Student: The target is a quercetin 2,3-dioxygenase from Thermaceae, possibly a single domain: MGAYTRAMNVFPEWFKAFRHVTLWPGMDMPVLSGQGGQIGFGHVSEDTEVPEHAHSGQWGVVLEGRVEFVIGGERRVYTKGDYYHIPAGVPHSARLAAGTAFIDVWEGRRFSEESMK

The starting design is a 92-residue minibinder: MSEEEELRRLQERAKRIMKRLFREAFPDVDPEIYEGFLDKLFYVFSSPEFIPFFIRIMRIFVEFAEETPGVRLSEEERREFEEIMRRLRELA

Predicted structure:
């Protein structure tokens, strides 16, 4: 995989105007909030590990790249076009290859108003 | 008509409303950019299994776009949007 490809962000530039949340150092994710839930638009420029955690229900889809999820102890690899569902309260962790982009949808308010910038 | 065909038609109707709304909400954005994004999104969530999340995404997009002053679904568009969401729930 070429460095040029990993540097490209698949989300339109205007998404920078959205409020965002810092999931971990170096990972700022634009988030749209509504009464029914929240939508996050994630992109990682480097290989990234997401520690095990749990929260409200979540659906997502991989737009580019590769995510190795462990969901409820089951390991699976997701690539472009693959989608996933993580039921509320189910522990999960992930490894994302550099250049991976995804959309996640959470039930309710996953990220507090105070945590969003 | 089959459930798959009905789902696609409902999603196309929703997409037309979103494109109209986004044109007003983001006048400085090239329509090809957000229309391309919307096409990808609708394709990804085309399975009946994901209808509830598609509905959530559509509502969040409408709410977000309407935060821009002067941007609103018309009365007619809102009735159509709500009918589309209702029919999608019936397919779920």
């Amino acid at each position: 995989m070429g460095a040029y490809t990993r540097a490209m962000n698949v989300f339109p530039e205007w998404f920078k105007a959205f409020r965002h949340v810092t999931l971990w150092p170096g990972m700022d994710m634009p988030v749209l909030s509504g009464q029914g839930g929240q939508i996050g638009f994630g992109h990682v420029s480097e290989d990234t590990e997401v520690p095990e955690h749990a929260h409200s229900g979540q659906w997502g889809v991989v737009l580019e790249g590769r995510v190795e999820f462990v969901i409820g102890g089951e390991r699976r690899v997701y690539t472009k076009g693959d989608y996933y569902h993580i039921p509320a309260g189910v522990p999960h962790s992930a490894r994302l290859a550099a250049g991976t982009a995804f959309i996640d949808v959470w039930e309710g308010r996953r990220f507090s108003e105070e945590s969003m910038k | 008509m089959s459930e798959e065909e009905e789902l696609r038609r409902l999603q196309e109707r929703a997409k037309r409303i979103m494109k109209r709304l986004f044109r007003e909400a983001f006048p400085d954005v090239d329509p090809e950019i957000y229309e391309g994004f919307l096409d990808k999104l609708f394709y990804v969530f085309s399975s009946p299994e994901f209808i509830p999340f598609f509905i959530r995404i559509m509502r969040i997009f409408v709410e977000f776009a309407e935060e821009t002053p002067g941007v609103r679904l018309s009365e007619e568009e809102r009735r159509e949007f709500e009918e589309i969401m209702r029919r999608l729930r019936e397919l779920a």

How does it sit?

Tutor: Every structure and outcome here is computed, and none is measured. The binder's second helix and the preceding loop gather around target Trp14. Its third helix lays Phe53, Ile57, Ile60, Phe61 and Phe64 across the target's largely hydrophobic strands. Each variant makes replacements in the baseline, the best binder so far.

Student: Does glutamate 49 to lysine improve affinity?

Tutor: Yes, predicted affinity improves greatly, and this becomes the baseline. Glutamate only grazes target Tyr83, and lysine only grazes Gly81 and Tyr83. Elsewhere, binder Phe22 gains contact with target Trp14, and binder Val44 with target Leu63. The charge reversal may matter, but such light local contacts don't explain the gain.

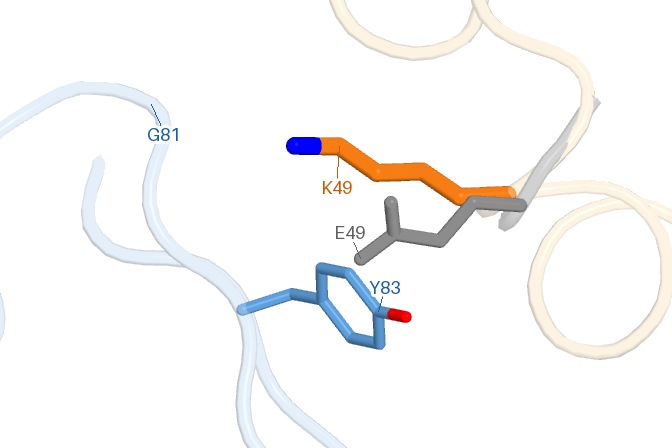
Glutamate 49 to lysine beside target Gly81 and Tyr83, with the old side chain gray, the new orange and the target blue. Here and below, any dashes link polar atoms that lie close in one sampled model; the text goes by what most predictions agree on, which may be fewer bonds.

Student: What do tyrosine 34 to histidine and phenylalanine 53 to tryptophan do to the interaction?

Tutor: They loosen the modelled interaction. Position 34 stays against target Trp14. Phe53 lies on target Trp59, Gly60, Val61, Ile103 and Val105, while tryptophan trades Gly60, Val61 and Ile103 for the more polar Gln58, His85 and Glu107. The larger ring may fit poorly, though this variant doesn't separate the replacements.

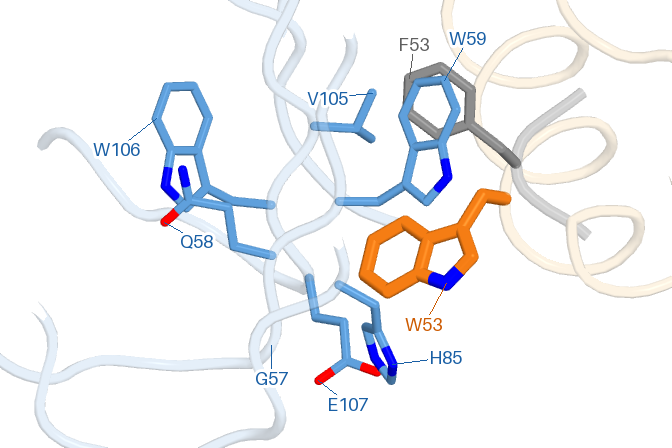
Phenylalanine 53 to tryptophan near target Trp59, His85 and Glu107.

Student: Do tyrosine 43 to asparagine and arginine 56 to lysine hurt binding?

Tutor: No, predicted binding is essentially unchanged, and the baseline stays. Position 43 has no lasting target contact, and lysine keeps arginine's positive charge and its place against target Trp59.

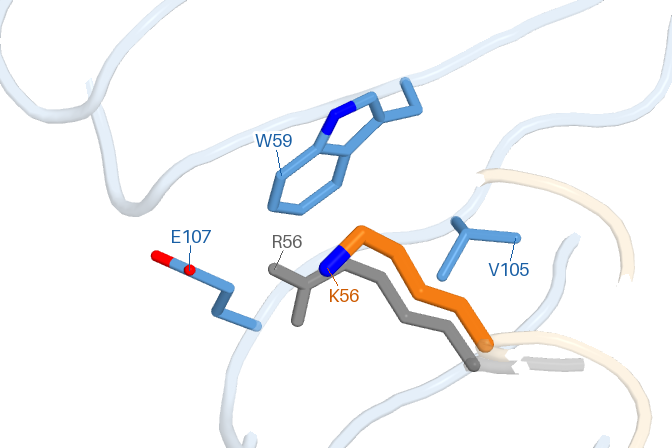
Arginine 56 to lysine beside target Trp59.

Student: Do isoleucine 57 to phenylalanine and isoleucine 60 to valine raise affinity?

Tutor: Yes, computed affinity rises, and both carry forward. Phe57 keeps target Ile39 and Val105 and adds Phe41 and Ile103, while the smaller Val60 still covers target Gly37 through Ile39. The ring plausibly fills hydrophobic space better, but valine may contribute too.

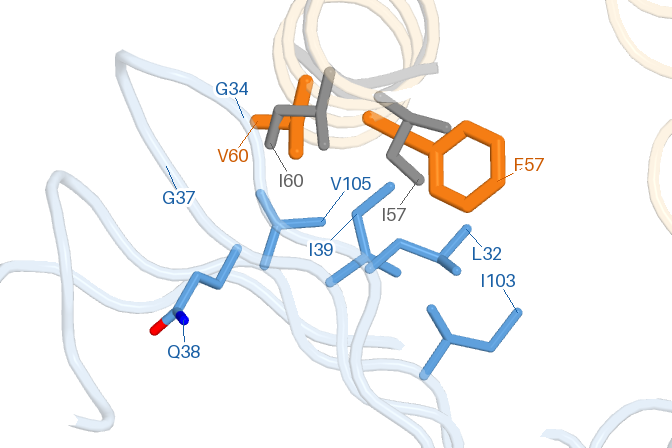
Isoleucine 57 to phenylalanine and isoleucine 60 to valine near target Ile39 and Ile103.

Student: Say what phenylalanine 53 to histidine and glutamate 63 to aspartate do.

Tutor: They loosen the predicted interaction sharply, and the pose shifts. Of phenylalanine's broad patch, histidine keeps only target Trp59, with a hydrogen bond. The shorter Asp63 still bonds to the backbone of target Gln35 but loses that of Gly36. Either loss could matter.

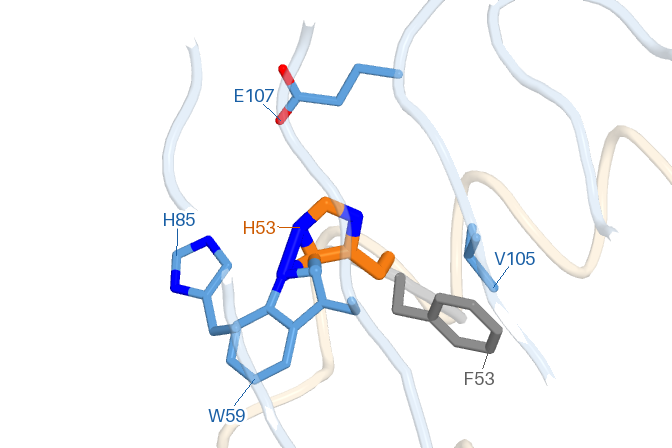
Phenylalanine 53 to histidine near target Trp59 and Val105.

Student: Does valine 44 to isoleucine hurt binding?

Tutor: No, modelled binding is about the same. Valine rests on target Leu63, which isoleucine merely brushes, so the extra carbon seems to offer nothing.

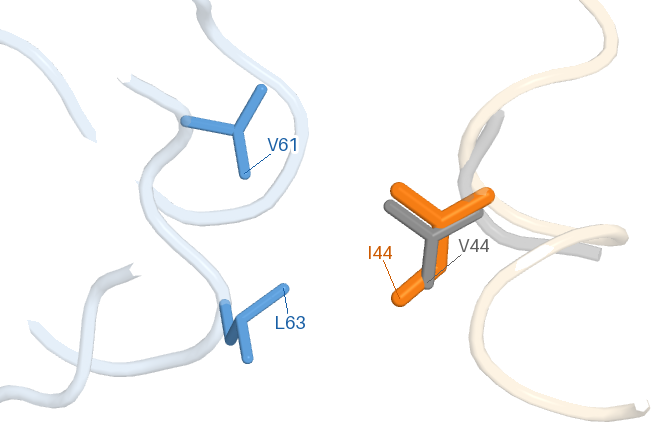
Valine 44 to isoleucine beside target Val61 and Leu63.

Student: Is affinity better with phenylalanine 37 to histidine, phenylalanine 53 to alanine and arginine 56 to lysine?

Tutor: No, predicted affinity drops steeply. His37 hydrogen-bonds to target Trp14 but gives up Phe11 and Phe15. Ala53 reaches only target Trp59, and Lys56 moves onto target Val105 and Glu107. Since that lysine is tolerated in an earlier variant, the lost phenylalanines are the likelier cause.

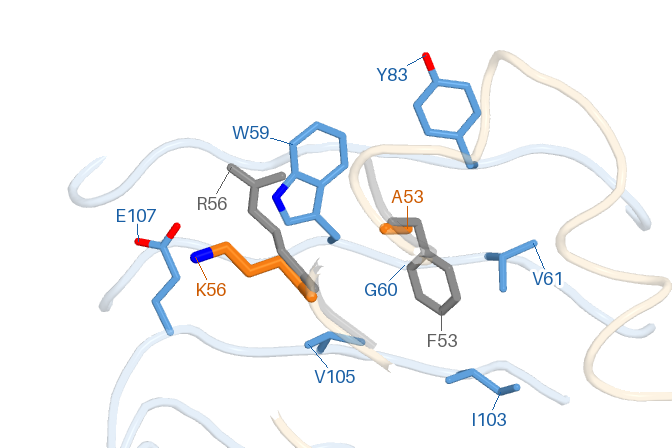
Phenylalanine 53 to alanine and arginine 56 to lysine near target Trp59 and Val105.

Student: How do tyrosine 34 to isoleucine and phenylalanine 64 to valine affect the interaction?

Tutor: They are predicted to loosen it. Position 34 still meets target Trp14, and position 64 target Leu32 and Ser33, though smaller side chains presumably bury less surface. Binder Ile33 and Phe45 also lose target Pro12 and Val61, respectively.

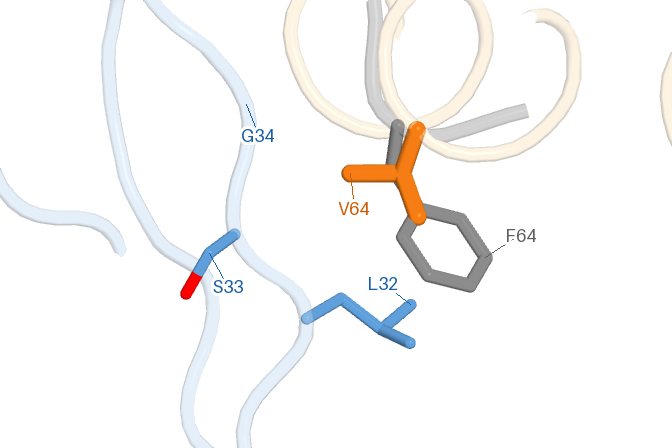
Phenylalanine 64 to valine beside target Leu32 and Ser33.

Student: Do isoleucine 33 to aspartate, phenylalanine 50 to alanine and glutamate 67 to glutamine hurt binding?

Tutor: No, they help predicted binding, and all three join the baseline. Position 33 leaves target Pro12 and skims Trp14. Ala50 keeps target Tyr83 but loses Val61 and Gly81, and position 67 remains peripheral. Binder Val44 gains a backbone hydrogen bond to target Tyr83. Perhaps removing the ring makes room for it, but no replacement can be credited alone.

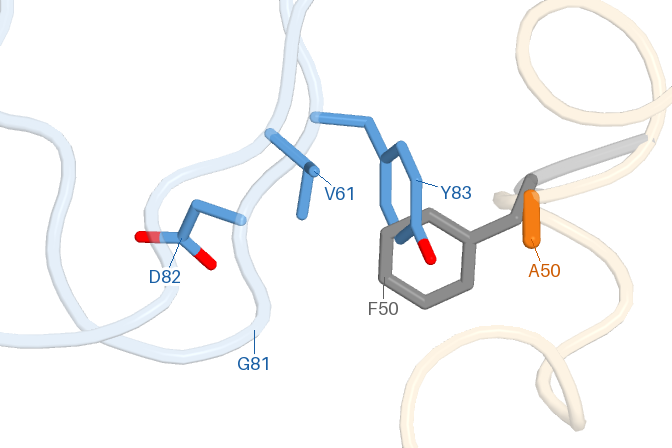
Phenylalanine 50 to alanine near target Val61, Gly81 and Tyr83.

Student: Does phenylalanine 57 to valine improve affinity?

Tutor: No, computed affinity drops. Valine holds target Ile39 and Val105 but falls short of Phe41 and Ile103. As a lone replacement, it supports the idea that this hydrophobic patch rewards the ring's reach.

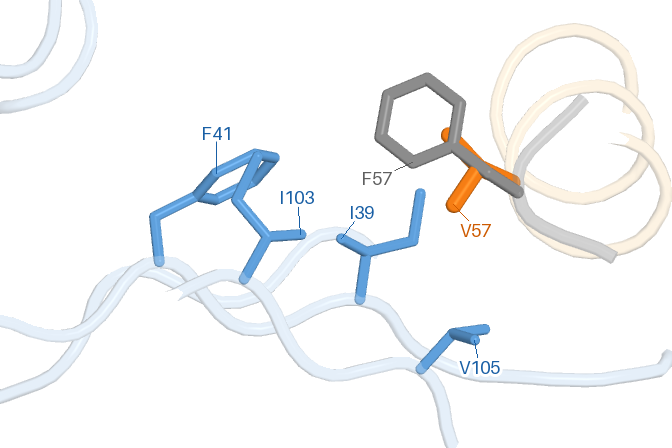
Phenylalanine 57 to valine among target Ile39, Phe41, Ile103 and Val105.

Student: What do serine 47 to aspartate, serine 74 to threonine and arginine 87 to glutamate do?

Tutor: Nothing notable; the modelled interaction holds. These positions, in loops and the fourth helix, have no persistent target contact before or after.

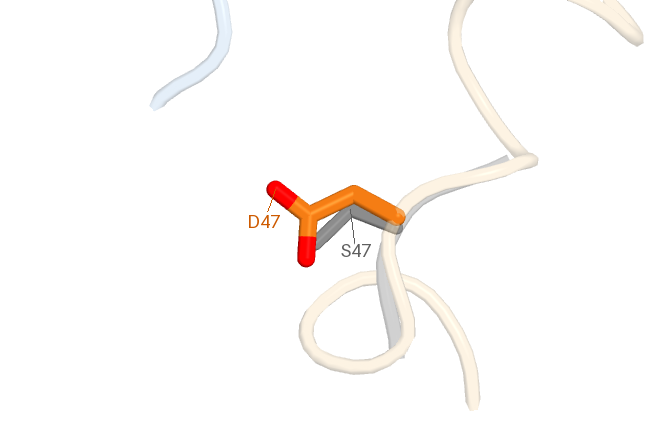
Serine 47 to aspartate, with no target residue close enough to draw.

Student: Does phenylalanine 26 to leucine hurt binding?

Tutor: No, expected binding is essentially unchanged. In this loop, leucine keeps target Phe18 and adds Trp14, so an aliphatic side chain apparently serves as well as a ring.

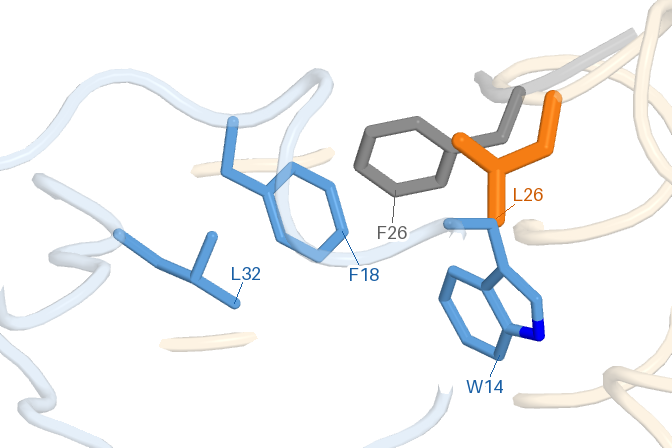
Phenylalanine 26 to leucine beside target Trp14 and Phe18.

Student: Does pairing phenylalanine 26 to leucine with lysine 40 to tryptophan raise affinity?

Tutor: No, predicted affinity is steady. Leu26 behaves as before, and Trp40 reaches target Val10 and Leu63, where lysine has no stable contact. Added contact need not bring a gain.

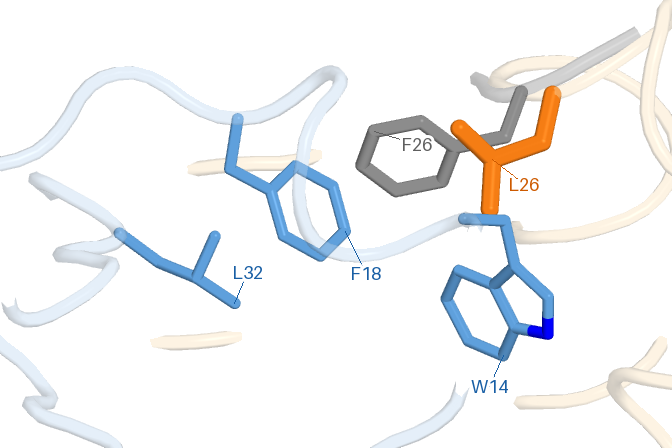
Phenylalanine 26 to leucine near target Trp14, Phe18 and Leu32.

Student: Say what glutamate 24 to aspartate, valine 44 to isoleucine and serine 47 to aspartate do.

Tutor: The computed interaction holds. Positions 24 and 47 stay off the interface. Ile44 loses its packing against target Leu63 but retains the hydrogen bond to Tyr83, which uses the binder's backbone.

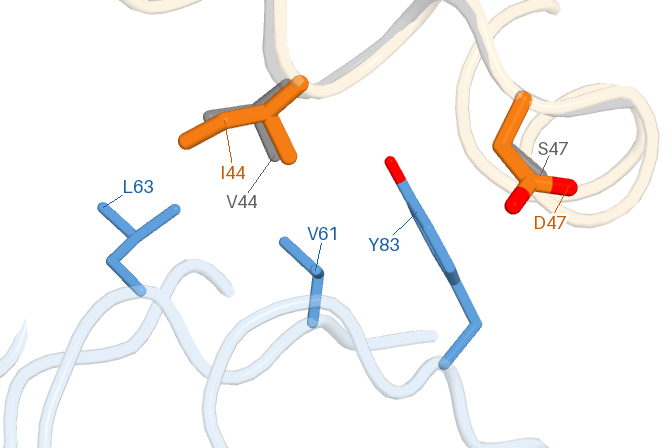
Valine 44 to isoleucine and serine 47 to aspartate, with target Val61, Leu63 and Tyr83.

Student: Does serine 47 to aspartate hurt on its own?

Tutor: No, predicted binding stays level. Neither residue engages the target, which is probably why the added charge is tolerated.

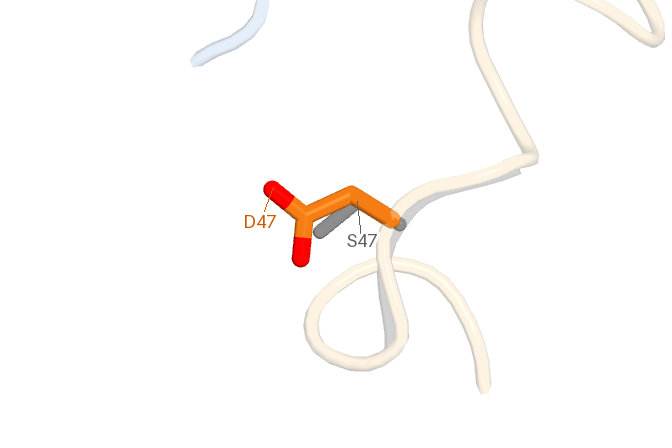
Serine 47 to aspartate, with no target residue in drawing range.

Student: Do phenylalanine 26 to leucine and serine 47 to aspartate together improve affinity?

Tutor: No, modelled affinity is steady, so neither is kept. Leu26 again adds target Trp14 alongside Phe18, while Asp47 finds no target partner.

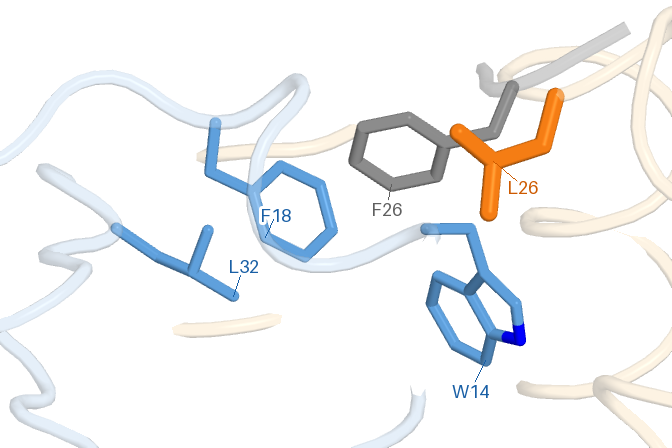
Phenylalanine 26 to leucine with target Trp14 and Phe18.

Student: What does tyrosine 34 to histidine do alone?

Tutor: Nothing notable; the predicted interaction holds. Either ring lies against target Trp14. This points to binder Trp53 as the trouble in the earlier pairing, although the baseline now differs.

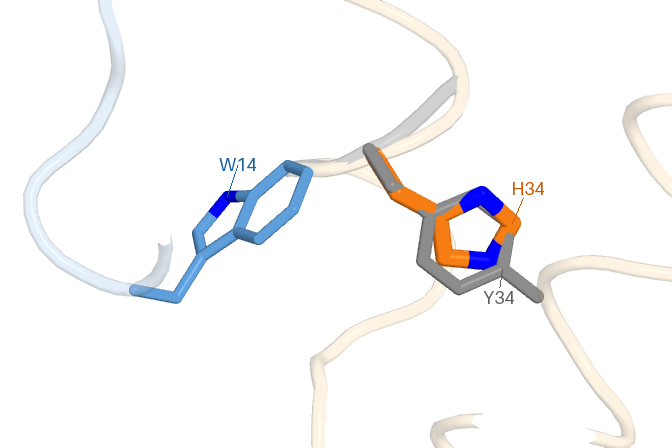
Tyrosine 34 to histidine beside target Trp14.

Student: Does phenylalanine 64 to tryptophan hurt binding?

Tutor: No, computed binding is much the same. Tryptophan keeps target Leu32 and exchanges Ser33 for Phe18, suggesting there is room for a larger ring.

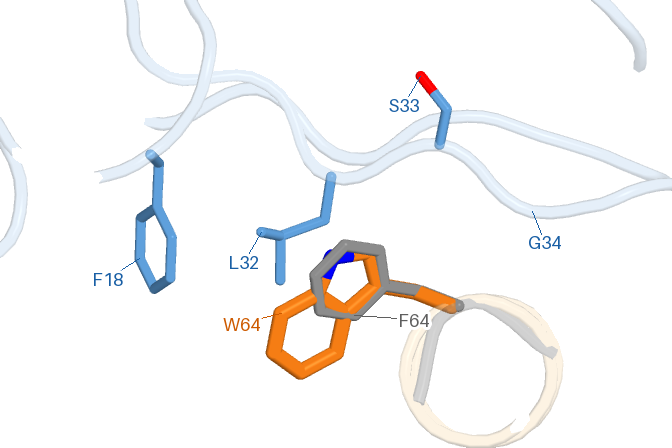
Phenylalanine 64 to tryptophan near target Phe18, Leu32 and Ser33.

Student: Does affinity improve with phenylalanine 57 to tyrosine, glutamate 63 to tyrosine and phenylalanine 64 to valine?

Tutor: No, predicted affinity drops. Tyr57 keeps the same neighbours but brings a hydroxyl among hydrophobic side chains. Tyr63 loses the hydrogen bonds to the backbone of target Gln35 and Gly36, and Val64 offers less bulk to target Leu32 and Ser33. Any of these could contribute.

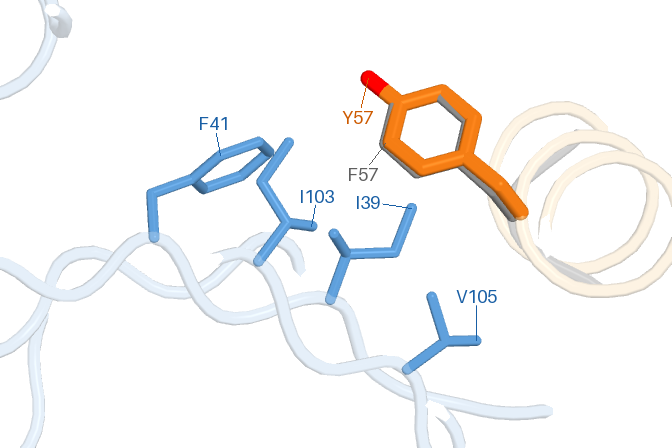
Phenylalanine 57 to tyrosine among target Ile39, Phe41, Ile103 and Val105.

Student: Which design is best overall?

Tutor: The one carrying Asp33, Lys49, Ala50, Phe57, Val60 and Gln67, predicted to bind far better than the start: MSEEEELRRLQERAKRIMKRLFREAFPDVDPEDYEGFLDKLFYVFSSPKAIPFFIRFMRVFVEFAEQTPGVRLSEEERREFEEIMRRLRELA

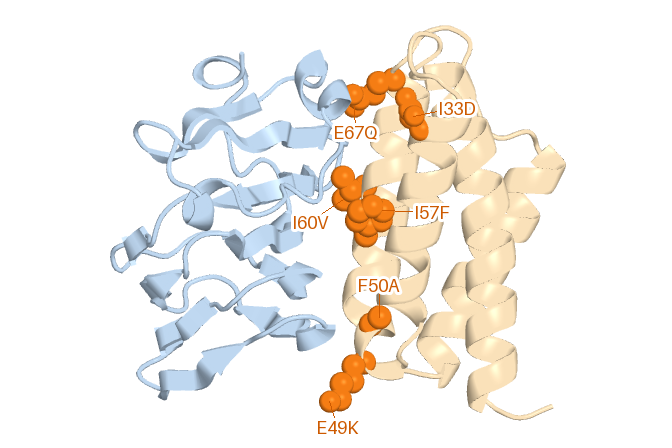
The final complex, with the target pale blue, the binder pale orange and side chains that differ from the start as orange spheres.

Student: So what does this target want from a binder?

Tutor: The predictions favor hydrophobic rings on its strands: binder Phe53 over target Trp59, Val61 and Val105, and binder Phe57 reaching target Phe41 and Ile103. In the best design, binder Phe37 also covers target Phe11, Trp14 and Phe15, and binder Glu63 hydrogen-bonds to the backbone of target Gln35 and Gly36.

On the binder, they favor lysine over glutamate at 49, for unclear reasons, and accept phenylalanine or tryptophan at 64. Small side chains suffice at 50 and 60, while 26, 40, 44 and 47 tolerate the replacements tried. They argue against shrinking 57 to valine. From combined replacements only, they also caution against tryptophan, histidine or alanine at 53, histidine at 37, valine at 64, and giving up glutamate at 63.